# A nanobody against ClpS, one side chain at a time

Let us begin with a phenylalanine. It sits in a loop of our target, the ATP-dependent Clp protease adapter protein ClpS from Fastidiosibacteraceae, just after two aspartates. A second loop, a helix end and neighboring strands complete the site.

Here is the target: MLDLDIELTQHTKTAFQQPMTEQSGALMRNVYVLNDDFTPMEFVLELMQNIFKLHAQKAEKVTMEAHYKGKALCGKYAKDLAETMACKAMEIAQKAGHPLMLITSKA

And here is the starting nanobody, 124 residues long: QVQLVESGGGLVQAGGSLRLSCAASRRLSDIEAMAWFRQAPGKEREFVAKILIESGLTTYGDSVKGRFTISRDKGKNTVYLQMDSLKPEDTAVYYCAALVWEDVGGGLRQRSYWGQGTQVTVSS

All structures and binding effects here were predicted by computation and should not be taken as experimental results. Each candidate carried one mutation and was compared with the template, the best design up to that point. Numbering runs sequentially along each chain, without an antibody scheme.

## 1. A97→N in CDR3

The first mutation replaced binder A97, which lay against that phenylalanine, the target's F38. After A97→N, predicted binding deteriorated sharply, and no reliable pose emerged. Asparagine is larger and more polar than alanine, so it probably crowded the ring while finding no partner for its amide.

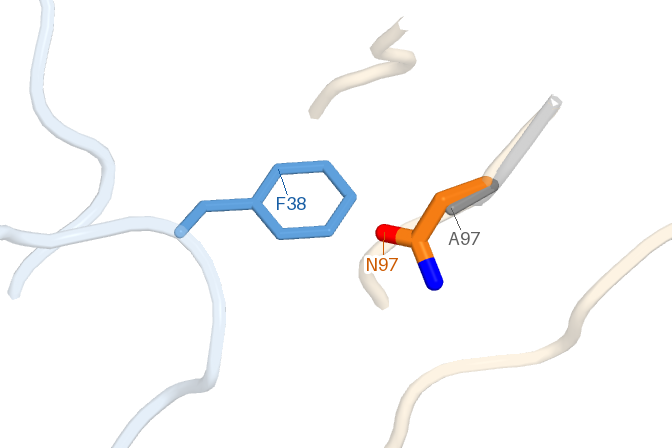
A97→N beside target F38, overlaid on the template's pose, with the old side chain gray, the new one orange and target residues blue. Each close-up shows one of several predicted models, with close polar atoms joined by dashes; the description keeps to bonds found in a majority of the models.

## 2. L99→Y in CDR3

Consider L99→Y, at a binder leucine touching target D36, F38 and P99. Relative to the template, computed affinity was greatly lowered, and the complex could not be modelled with confidence. A space bordered by both loops may suit leucine's compact branch better than a long, rigid ring.

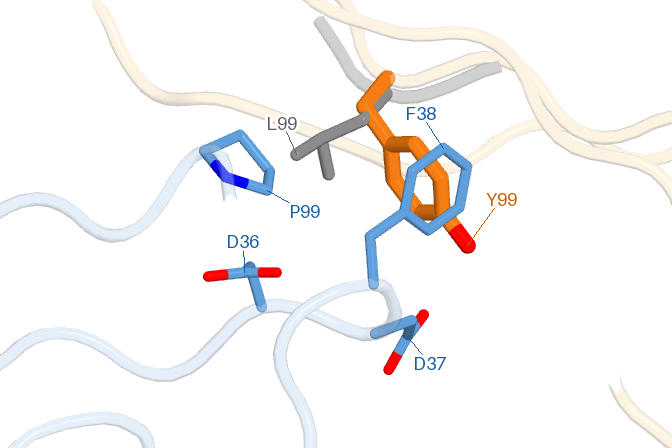
L99→Y overlaid on the template's pose, with target D36, D37, F38 and P99.

## 3. K50→F in CDR2

Binder K50 lay against target F38 and H98, hydrogen bonding to the backbone of the first and also to the second. The predicted binding outlook for K50→F was strongly negative, with no dependable pose. Phenylalanine offers a hydrophobic surface but no donor, so losing those bonds is a plausible cause.

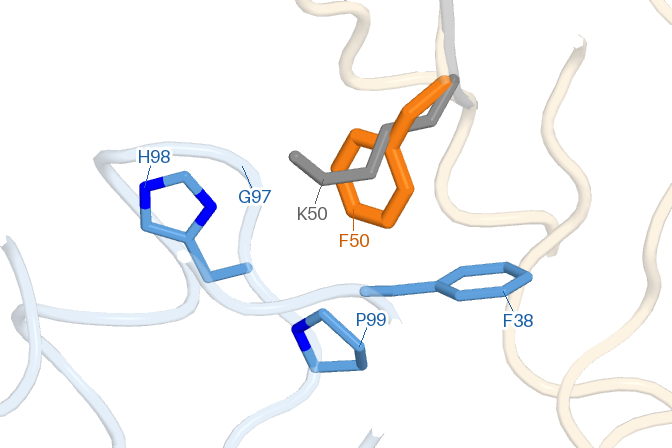
K50→F overlaid on the template's pose, with target F38, G97, H98 and P99.

## 4. L108→E in CDR3

Next came L108→E, where the binder's leucine rested on M101 in a target strand. With glutamate present, modelled binding appeared greatly diminished, and the binder's placement became uncertain. A carboxylate is costly to strip of water, and a methionine presumably offered little in return.

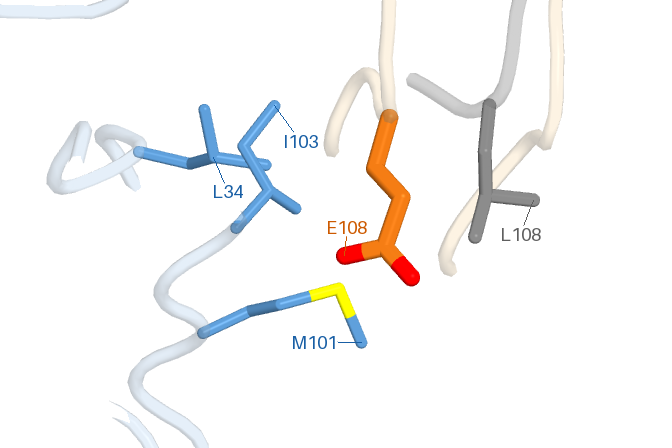
L108→E overlaid on the template's pose, with target L34, M101 and I103.

## 5. K50→Y in CDR2

We return to binder K50 and its hydrogen bonds with target F38 and H98. Applied to the template, K50→Y strongly disfavored binding in the prediction, leaving no trustworthy pose. Tyrosine can donate a hydrogen bond, but from a stiff ring. Taken with the phenylalanine result, this suggests that the site needed lysine's slim, flexible reach, and perhaps its charge.

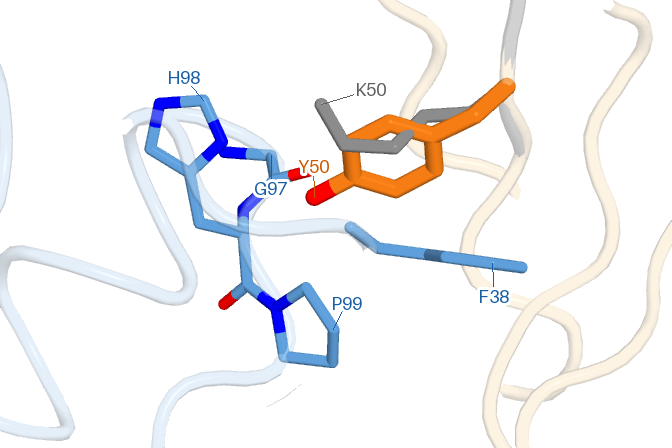
K50→Y overlaid on the template's pose, with target F38, G97, H98 and P99.

## 6. L57→G in CDR2

Binder L57 leaned on K95, near the end of the target's helix. After L57→G, predicted binding deteriorated, though less severely than for the preceding candidates. The pose was again uncertain. Glycine leaves nothing to lie along the lysine's hydrocarbon stem, and it may also have loosened CDR2.

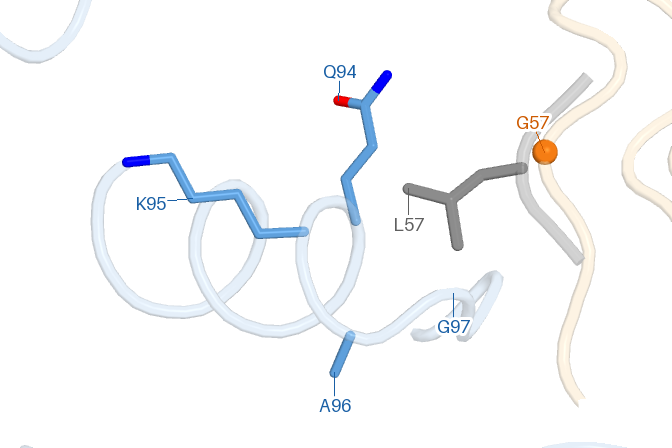
L57→G with target Q94, K95, A96 and G97.

## 7. T59→A in CDR2

Now take T59→A, at a binder threonine that only grazed target A96 and G97. Computed affinity fell far below the template's, and no convincing pose was found. Such light contact does not explain so large an effect, although threonine may have helped support the shape of CDR2.

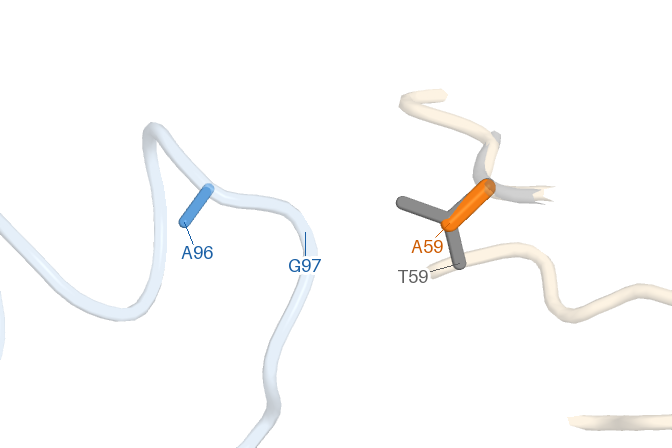
T59→A overlaid on the template's pose, with target A96 and G97.

## 8. E32→T in CDR1

Binder E32 sat against target P99. For E32→T, the predicted binding outlook was strongly positive, and this candidate became the template.

The threonine itself hardly reached P99, but CDR3 adjusted. Binder W101 gained a hydrogen bond to the backbone of target P99, and binder L108 picked up target L34, while binder Q110 let go of target N35. Removing a charge from beside the proline may have allowed the binder to settle more favorably.

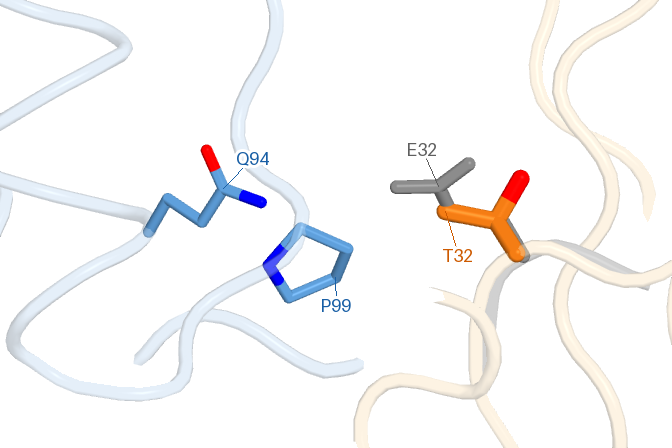
E32→T with target Q94 and P99.

## 9. L52→V in CDR2

Binder L52 spanned target Q94, G97, H98 and P99. In the presence of L52→V, modelled binding appeared much weaker than for the new template, and the pose was unresolved. Valine is also hydrophobic, but it is shorter and branches nearer the backbone, so it probably could not cover the same surface.

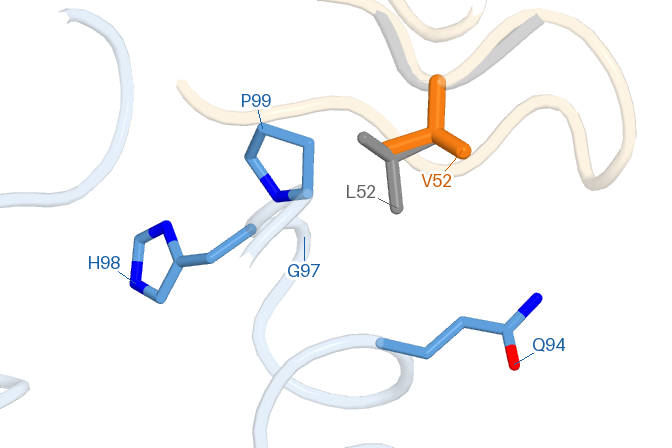
L52→V overlaid on the template's pose, with target Q94, G97, H98 and P99.

## 10. L99→K in CDR3

The mutation L99→K revisited the binder leucine lying among target D36, F38 and P99. It was predicted to disfavor binding heavily and yielded no credible pose. You might expect lysine to pair with the aspartate, but its charge may instead have been buried beside two nonpolar rings. With tyrosine also faring poorly, the position seemed to need a medium-sized aliphatic group.

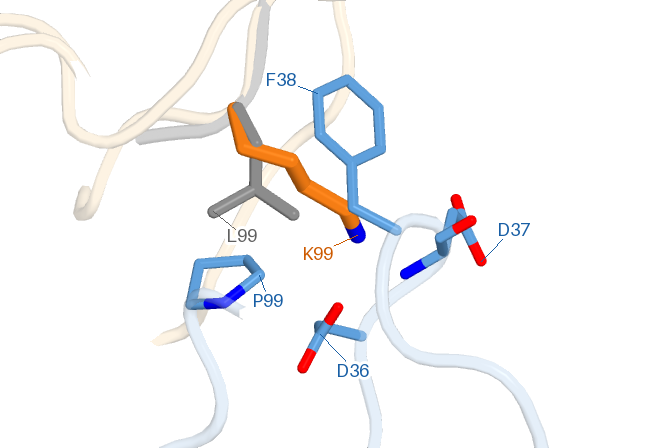
L99→K overlaid on the template's pose, with target D36, D37, F38 and P99.

## 11. L52→R in CDR2

Back at binder L52, which covered target Q94 and the G97 to P99 stretch, the next mutation was L52→R. Predicted binding deteriorated steeply, without a well-defined complex. Arginine has the length that valine lacked, but adds bulk and charge. Both results point toward a close, nonpolar fit here.

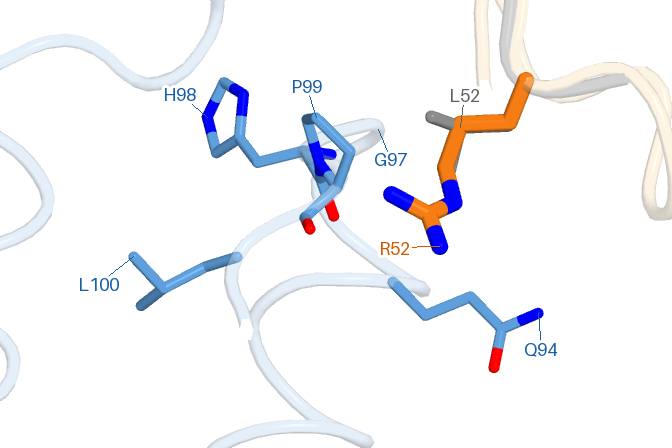
L52→R overlaid on the template's pose, with target Q94, G97, H98, P99 and L100.

## 12. A33→W in CDR1

Consider A33→W, where the binder's methyl group met target F38 and P99. Expected affinity was lowered drastically, and the binder found no reliable position. Tryptophan can pack well against such rings, but there was probably no room for it where an alanine already reached both.

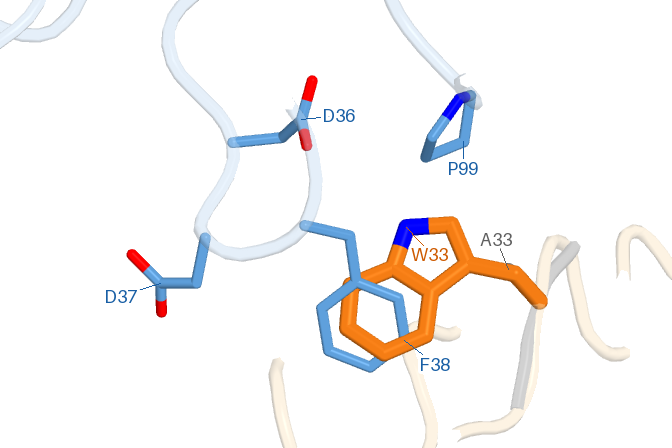
A33→W overlaid on the template's pose, with target D36, D37, F38 and P99.

## 13. T59→F in CDR2

In the current template, binder T59 rested against target G97. The computed binding outlook for T59→F was very unfavorable, and the pose remained in doubt. A phenyl ring may have collided with the target's backbone. Since alanine also did badly, threonine's modest size, branching or hydroxyl seemed to matter, though we cannot say which.

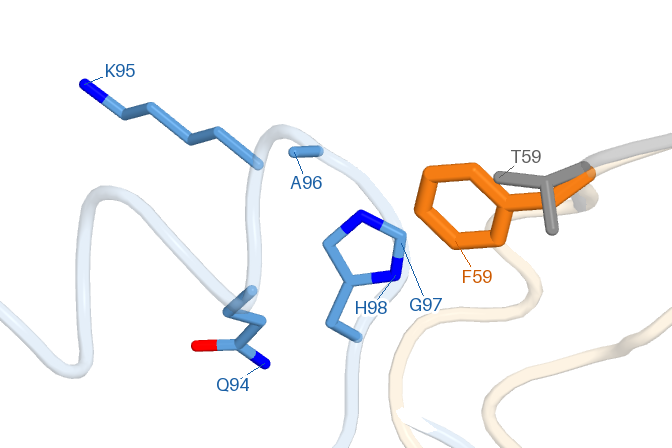
T59→F overlaid on the template's pose, with target Q94 through H98.

## 14. L57→R in CDR2

Here the binder leucine leaning on target K95 was changed by L57→R. With arginine in place, predicted binding appeared enhanced, and this candidate became the template.

R57 kept the K95 contact and extended to target G97, while binder K50 gained a hydrogen bond to the G97 backbone. Two positive residues may seem unlikely neighbors, but their stems can touch while their charges face water. Alongside the glycine result, this suggests that side-chain reach was useful here.

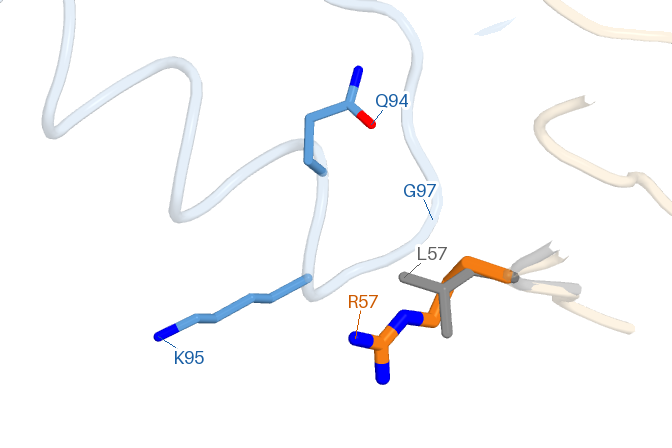
L57→R with target Q94, K95 and G97.

## 15. L108→D in CDR3

By now, binder L108 touched both L34 and M101 of the target. Applied to this template, L108→D strongly disfavored modelled binding.

The aspartate made no lasting target contact, and the pose shifted. Binder K50 lost its hydrogen bond to target G97, and binder W101 lost both its contact with target D36 and its bond to the target's P99 backbone. As with glutamate, an acid seemed ill suited to this hydrophobic patch, which may help hold the whole binder in position.

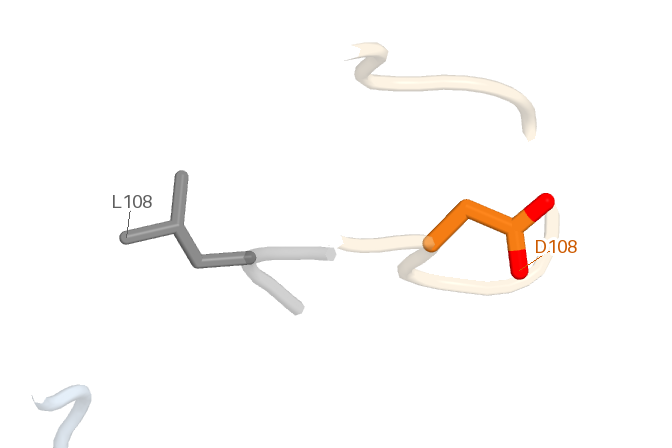
L108→D with the old binder overlaid on the new pose, where no target residue lies close enough to be drawn.

## 16. A33→V in CDR1

Binder A33 was still tucked against target F38 and P99. After A33→V, predicted binding deteriorated greatly.

Valine retained both contacts, and binder K50 gained packing against target H98. However, binder T59 parted from target G97, and binder Q110 lost a hydrogen bond to target D37. Together with tryptophan, this suggests very little spare room: even two extra methyl groups may have disturbed the surrounding fit.

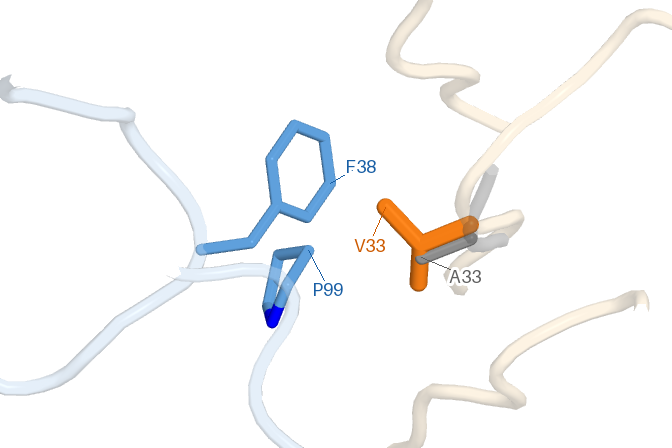
A33→V with target F38 and P99.

## What this target asks of a binder

The best design carried E32→T and L57→R. It was predicted to bind far better than the starting nanobody, with a confidently modelled interface.

Here is its sequence: QVQLVESGGGLVQAGGSLRLSCAASRRLSDITAMAWFRQAPGKEREFVAKILIESGRTTYGDSVKGRFTISRDKGKNTVYLQMDSLKPEDTAVYYCAALVWEDVGGGLRQRSYWGQGTQVTVSS

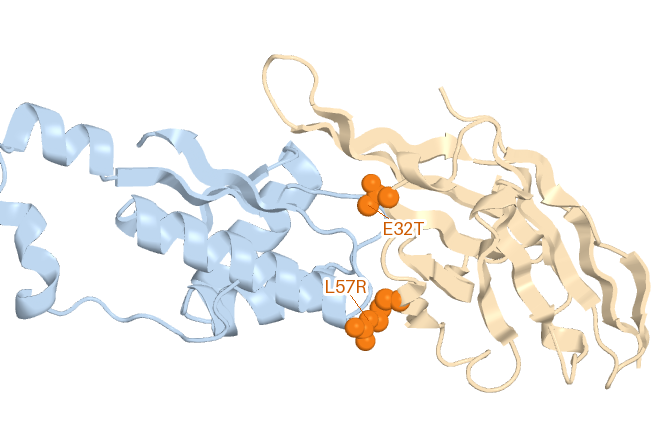
The final complex, with the target pale blue, the binder pale orange and the side chains that differ from the start as orange spheres.

So what do the predictions favor? First, a snug enclosure for target F38. The binder provided it with small alanines at 33 and 97, leucine at 99, and a flexible K50 that hydrogen bonded to target H98 and the backbones of target F38 and G97. Binder A35 and framework F37 also touched the ring, but were never varied.

Second, they favor close coverage of the target's helix end and following loop, using binder L52, the modest T59 and the long R57, with threonine preferred to glutamate at binder position 32.

Third, they favor hydrophobic contact with target L34 and M101, supplied by binder L108 and W101, while binder Q110 and S112 hydrogen bond to target D37. Of those four binder positions, only 108 was varied.

The predictions argue against enlarging the alanines at 33 and 97, placing rings at binder positions 50, 59 or 99, shortening 52, 57 or 59, and introducing a positive charge at 52 or 99 or an acid at 108.